# Tuning a minibinder against a Rhodospirillales PAS domain protein

The starting design is a 74-residue minibinder with three helices, set against a PAS domain-containing protein from Rhodospirillales. All structures and binding effects described here are computed rather than measured.

Target: MMSIRPEEFVHERLRELYGYWRGRCVGGRPMPRSALDPVDLAGLLPNLMFLEVPTDGSEIRFRLAGEEIEERYGRSLRGRRLSETFPMVRRRDTSHQWAEIVRDAKPKYRRGPMAFPEDRVFEAERLLLPLSEGERDVRYILGAVYYLPLPPAAFEAATIDGTLEG

Starting binder: DEEEEEKFLEIYLELFLEKYIKENKKYKKDDDDDDGDNKDTIKKLYKKAYRILKDLFGDDPDFYIKKAKKYAKK

The binder's first helix lays Tyr12, Phe16 and Tyr20 along a nonpolar target patch formed by Pro38, Val39 and Leu45. From the second helix, Ile52, Leu56 and Phe57 extend this packing to a surface that includes the target's Leu36, Phe50 and Leu64. The third helix meets target Asp37, and salt bridges line the edges.

Each variant is compared with the current lead, the best design so far. Substitutions are always in the binder.

## 1. Tyr12 to Asn, Phe63 to Tyr

There is reason to expect that these substitutions make binding much weaker. In the lead, Tyr12 hydrogen-bonds to target Asp37 and rests on Val39, while Phe63 lies against target Pro38. The variant has no reliable placement. Asn may be too short to do tyrosine's two jobs, though the added hydroxyl at 63 could also matter.

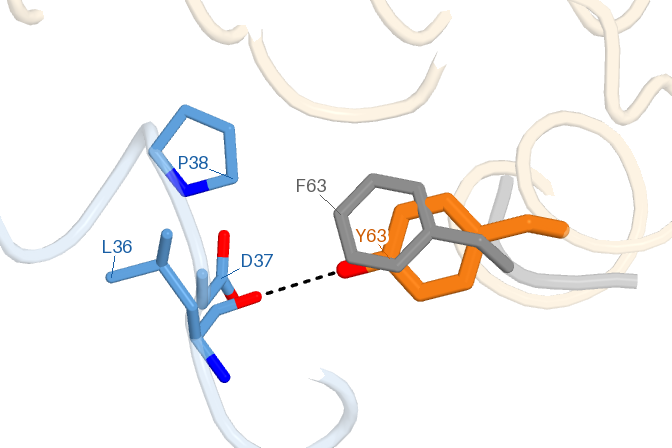
Phe63 to Tyr near target Leu36, Asp37 and Pro38, with the old side chain gray, the new one orange and target residues blue. Throughout, dashed lines are the polar contacts of just the one model drawn; the text counts only contacts that most of the models share.

## 2. Phe16 to Leu, Asn24 to Leu

Carrying this pair, the binder is predicted to be badly impaired, and its position becomes uncertain. Phe16 covers target Pro38, Val39 and Leu45. Asn24, in the loop after the first helix, hydrogen-bonds to the backbone of target Ala42. Leucine offers less surface at 16 and no side-chain hydrogen bond at 24.

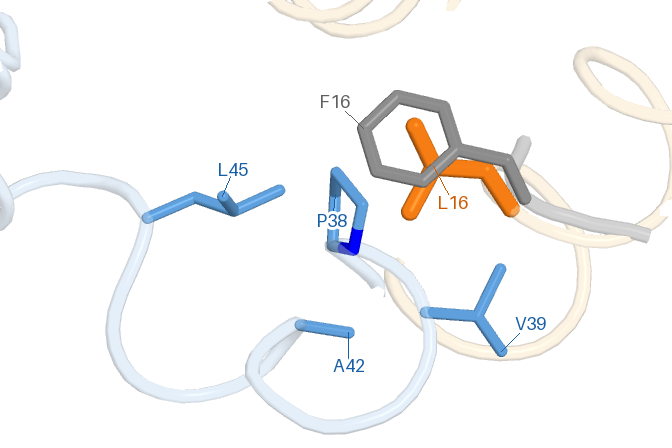
Phe16 to Leu beside target Pro38, Val39, Ala42 and Leu45.

## 3. Leu56 to Glu, Phe63 to Trp

This variant is modelled as a far weaker binder than the current lead. Leu56 sits against target Pro38 and Phe50, where a charge would be costly to bury, and Trp63 may crowd Pro38. No dependable complex emerges to help separate these possibilities.

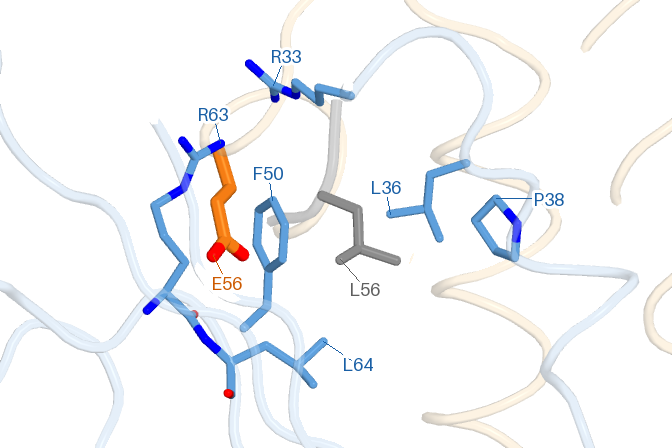
Leu56 to Glu, overlaid on the earlier pose, among target Leu36, Pro38, Phe50 and Leu64.

## 4. Lys26 to Glu, Ile52 to Thr

Together, these substitutions are expected to weaken binding. Loop residue Lys26 forms a salt bridge with target Glu67, whereas Glu26 finds no stable partner. Thr52 still touches target Leu45 and Leu64, making the charge reversal the likelier cause.

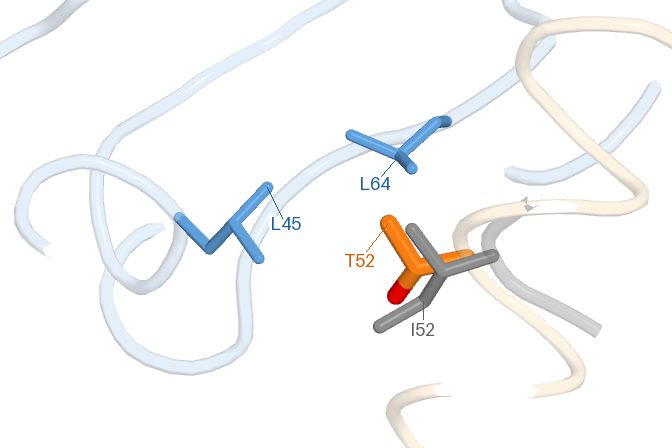
Ile52 to Thr beside target Leu45 and Leu64.

## 5. Leu15 to Ile, Lys48 to Leu

With this pair, modelled binding is essentially unchanged, and the lead stays. Ile15 settles against target Val39, which Leu15 only grazes, while Leu48 gives up a salt bridge to target Glu67. Either both effects are small or they cancel.

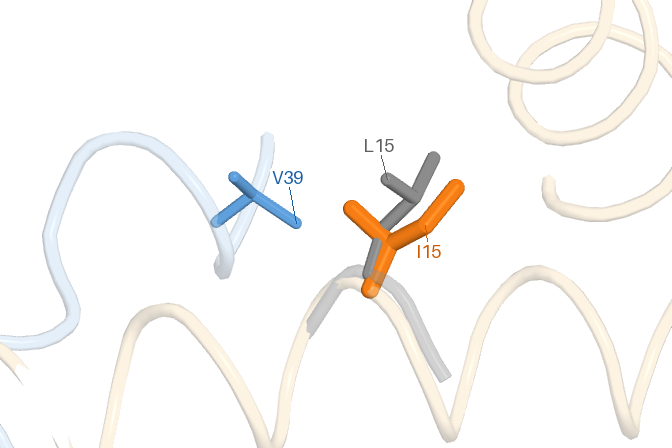
Leu15 to Ile beside target Val39.

## 6. Tyr12 to Phe, Tyr71 to Phe

These substitutions are predicted to weaken binding sharply, leaving no trustworthy arrangement of the two proteins. Both tyrosines hydrogen-bond to target Asp37, from the first and third helices. Only their hydroxyls are removed, which suggests that this aspartate needs polar partners.

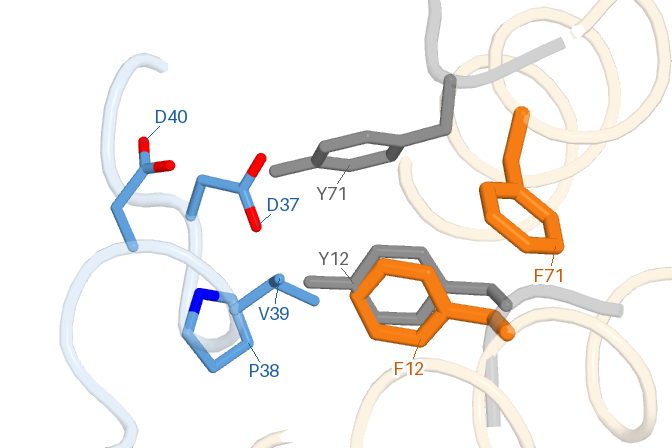
Tyr12 to Phe and Tyr71 to Phe around target Asp37, Pro38, Val39 and Asp40.

## 7. Phe16 to Trp, Leu56 to Lys

Carrying these changes, the binder is severely impaired in predicted binding and has no clear placement. Both original residues lie against target Pro38. Trp may be too bulky there, and Lys, like Glu before it, brings a charge to the nonpolar surface around target Phe50.

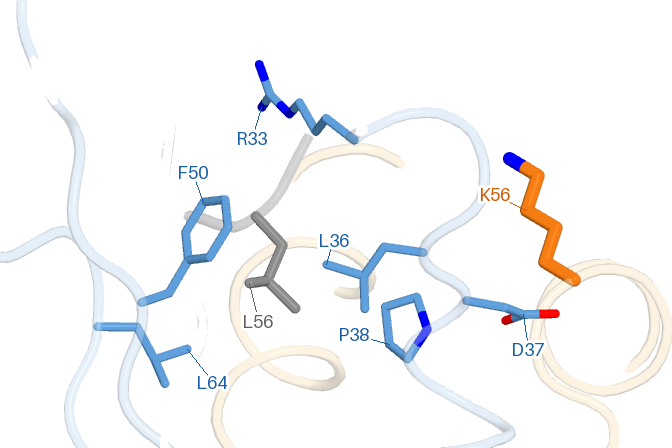
Leu56 to Lys, overlaid on the earlier pose, near target Leu36, Pro38, Phe50 and Leu64.

## 8. Ala49 to Leu, Ile52 to Thr

This variant is predicted to be a stronger binder and becomes the current lead, carrying both substitutions forward. Ala49 makes no lasting target contact, while Leu49 just reaches target Leu45. Thr52 keeps its contacts with Leu45 and Leu64.

Elsewhere, binder Phe63 shifts from target Pro38 to Ser34, and binder Asp55 gains packing on target Arg63. A larger side chain near a smaller one may reseat the second helix, though neither substitution can be credited alone.

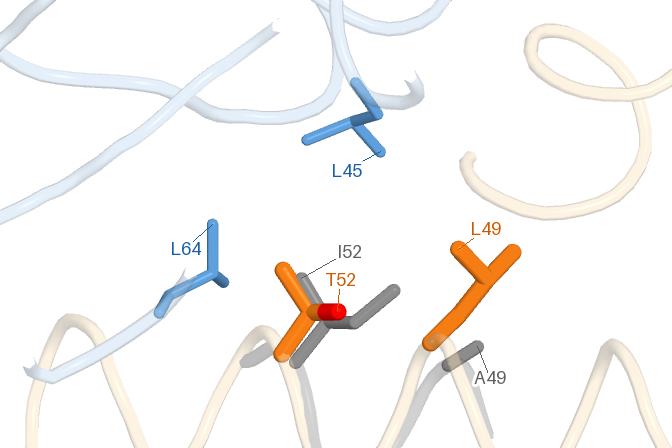
Ala49 to Leu and Ile52 to Thr near target Leu45 and Leu64.

## 9. Tyr12 to Phe, Lys67 to Asp

There is reason to expect much weaker binding from this pair, and the variant cannot be placed with confidence. Phe12 again lacks the hydroxyl that bonds to target Asp37. Binder Lys67 lies against that same aspartate, so an acid in its place probably adds repulsion.

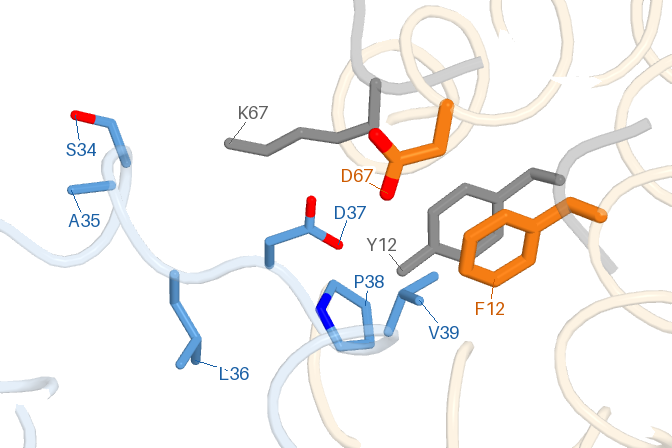
Tyr12 to Phe and Lys67 to Asp near target Ser34, Leu36, Asp37 and Val39.

## 10. Phe16 to Leu, Leu56 to Ile

With these substitutions, predicted binding is about level with the lead, which stays. Leu16 keeps target Pro38 and Val39 but loses Leu45. Ile56 trades Pro38 for Leu36 while holding Phe50 and Leu64. Since Leu16 is tolerated here, suspicion in variant 2 moves toward the loss of Asn24, although the backgrounds differ.

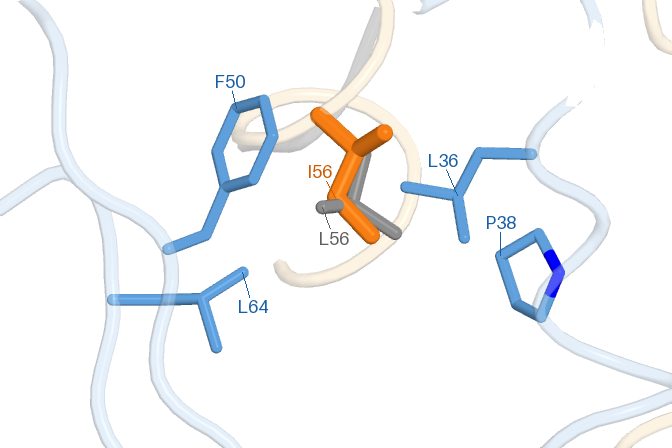
Leu56 to Ile among target Leu36, Pro38, Phe50 and Leu64.

## 11. Glu23 to Arg, Arg51 to Tyr

This variant is computed to be a weaker binder than the current lead. Arg23 keeps a backbone hydrogen bond with target Arg13 but loses the salt bridge Glu23 makes to it. Arg51 lies against target Arg78 despite their like charges, and Tyr51 drops that contact. Either loss could contribute.

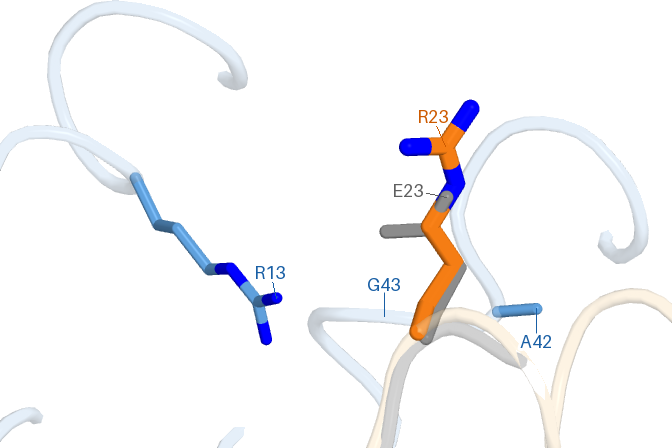
Glu23 to Arg near target Arg13, Ala42 and Gly43.

## 12. Tyr20 to Arg, Asp55 to Gln

These substitutions are expected to make binding far weaker, with no convincing bound position. Tyr20 rests on target Leu45, an unpromising neighbor for a charge. Asp55 sits against target Arg63 and Leu64 and forms a salt bridge with Arg78, which neutral Gln cannot reproduce.

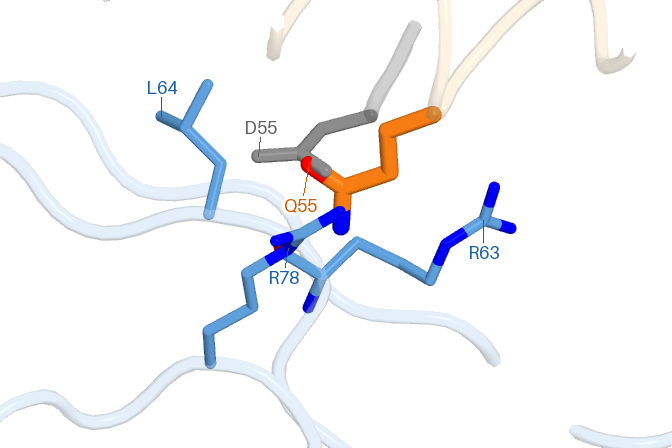
Asp55 to Gln, overlaid on the earlier pose, beside target Arg63, Leu64 and Arg78.

## 13. Arg51 to Asp, Gly58 to Tyr

Carrying this pair, the binder is impaired in modelled binding. Asp51 might seem a natural partner for target Arg78, yet it loses the contact Arg51 makes. Tyr58 packs and hydrogen-bonds with target Arg63, which Gly58 only skims. That gain may be outweighed by the loss at 51 or by strain in a loop that suits glycine.

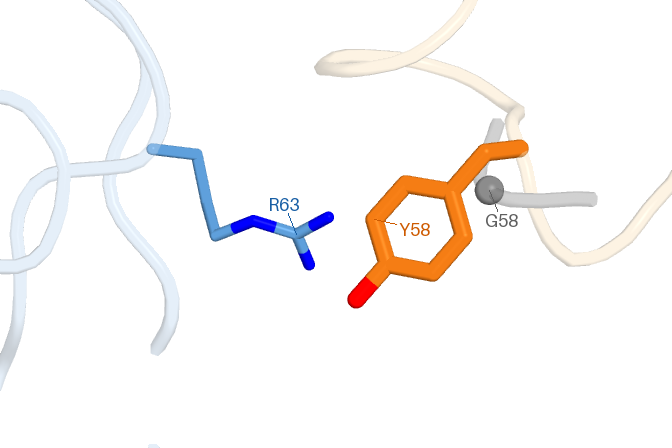
Gly58 to Tyr beside target Arg63.

## 14. Ile11 to Lys, Phe63 to Leu

This variant is predicted to bind more strongly, and it becomes the current lead with both substitutions. Position 11 has no persistent target contact before or after, and Leu63 touches target Ser34 as Phe63 does.

Nearby, binder Phe57 gains packing on target Arg33, Asp59 forms a salt bridge with it, and Leu56 adds a backbone hydrogen bond with target Arg63. The smaller Leu63 may let this region settle closer, but Lys11 could contribute indirectly.

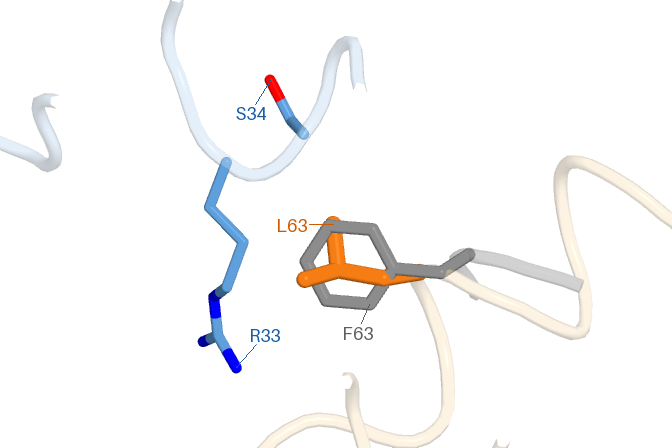
Phe63 to Leu near target Arg33 and Ser34.

## 15. Tyr20 to Asn, Tyr27 to Arg

There is reason to expect that this pair weakens binding. Asn20 hardly reaches target Ala42 and Leu45, which Tyr20 covers. Arg27 gains a hydrogen bond to the backbone of target Gly43 and touches Pro46. However, binder Asn24 loses its bond to Ala42 and Lys26 its bridge to Glu67, suggesting a disturbed loop.

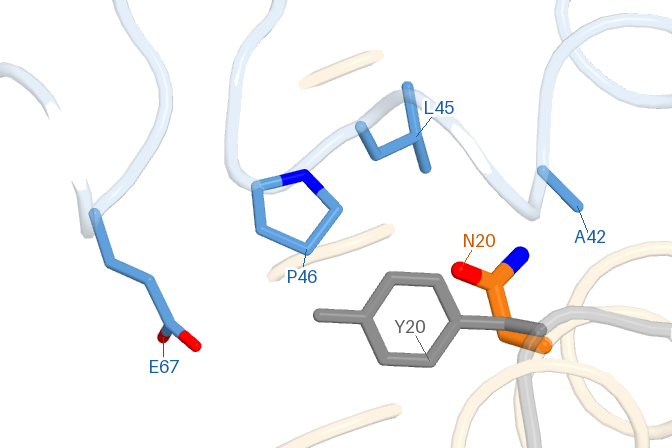
Tyr20 to Asn near target Ala42, Leu45, Pro46 and Glu67.

## 16. Glu23 to Lys, Leu56 to Met

With these changes, the binder is predicted to bind less well than the lead. Lys23, like Arg23, forfeits the salt bridge to target Arg13. Met56 keeps target Pro38 and Phe50 and gains Leu64, but loses Leu36 and the backbone bond with Arg63. Two setbacks involving a positive charge at 23 point toward that reversal, without clearing Met56.

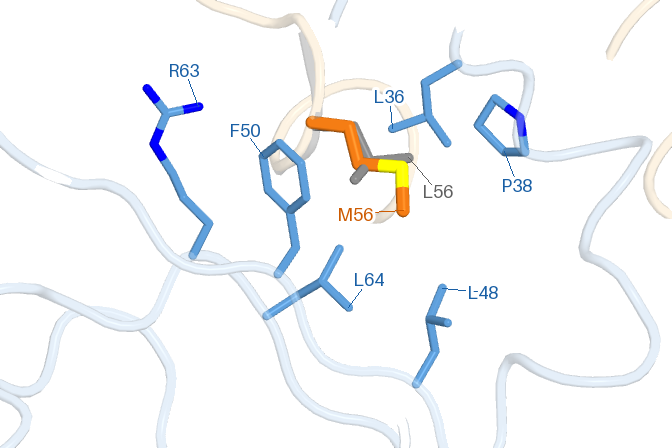
Leu56 to Met among target Leu36, Pro38, Phe50, Arg63 and Leu64.

## 17. Tyr12 to Leu, Leu15 to Met

This variant is expected to be a weaker binder than the current lead. Leu12 loses the hydrogen bond to target Asp37, and both new side chains only brush Val39. The complex persists, with binder Lys70 bridging to Asp37, so losing Tyr12 is not always enough to unseat the binder.

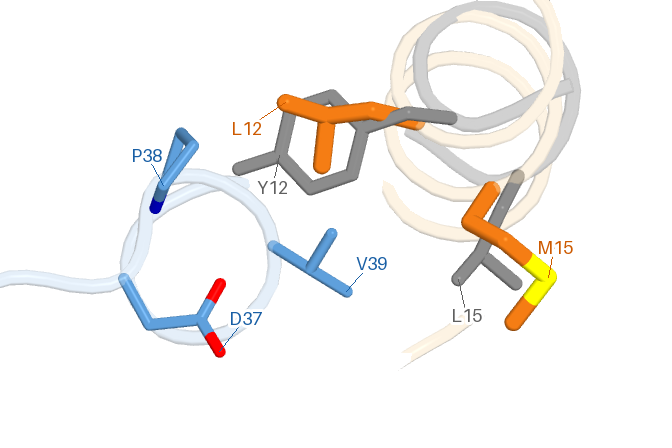
Tyr12 to Leu and Leu15 to Met near target Asp37, Pro38 and Val39.

## What this target wants from a binder

The best design is variant 14, which combines Ile11 to Lys, Ala49 to Leu, Ile52 to Thr and Phe63 to Leu. It is predicted to bind far better than the start, with a confidently modelled interface.

Final binder: DEEEEEKFLEKYLELFLEKYIKENKKYKKDDDDDDGDNKDTIKKLYKKLYRTLKDLFGDDPDLYIKKAKKYAKK

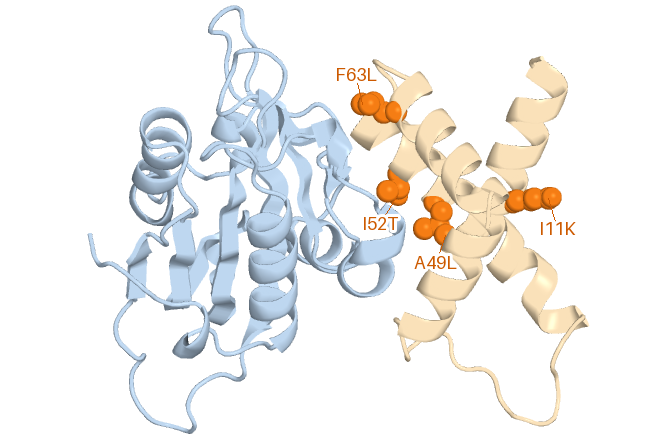
The final complex, with the target pale blue, the binder pale orange and side chains that differ from the start as orange spheres.

Because substitutions come in pairs, preferences at single positions remain inferences. The predictions favor nonpolar cover for the target's Pro38, Val39, Leu45 and Phe50, supplied by binder Phe16, Tyr20, Leu56 and Phe57. Leu16 with Ile56 is also tolerated. They favor Leu49 paired with Thr52, and Leu63, alongside Lys11, over a large aromatic.

Around this core, the predictions favor tyrosines at 12 and 71 to hydrogen-bond with target Asp37, with Lys67 nearby, and Asn24 for the backbone of target Ala42. Binder Glu23, Asp55 and Asp59 suit the target's arginines, and Lys26 suits its Glu67. Arg51 fares better than either replacement despite facing target Arg78.

The changes to avoid, on these predictions, are charges at 20 or 56, charge reversals at 23, 26 or 67, and removal of the hydroxyls that hold target Asp37.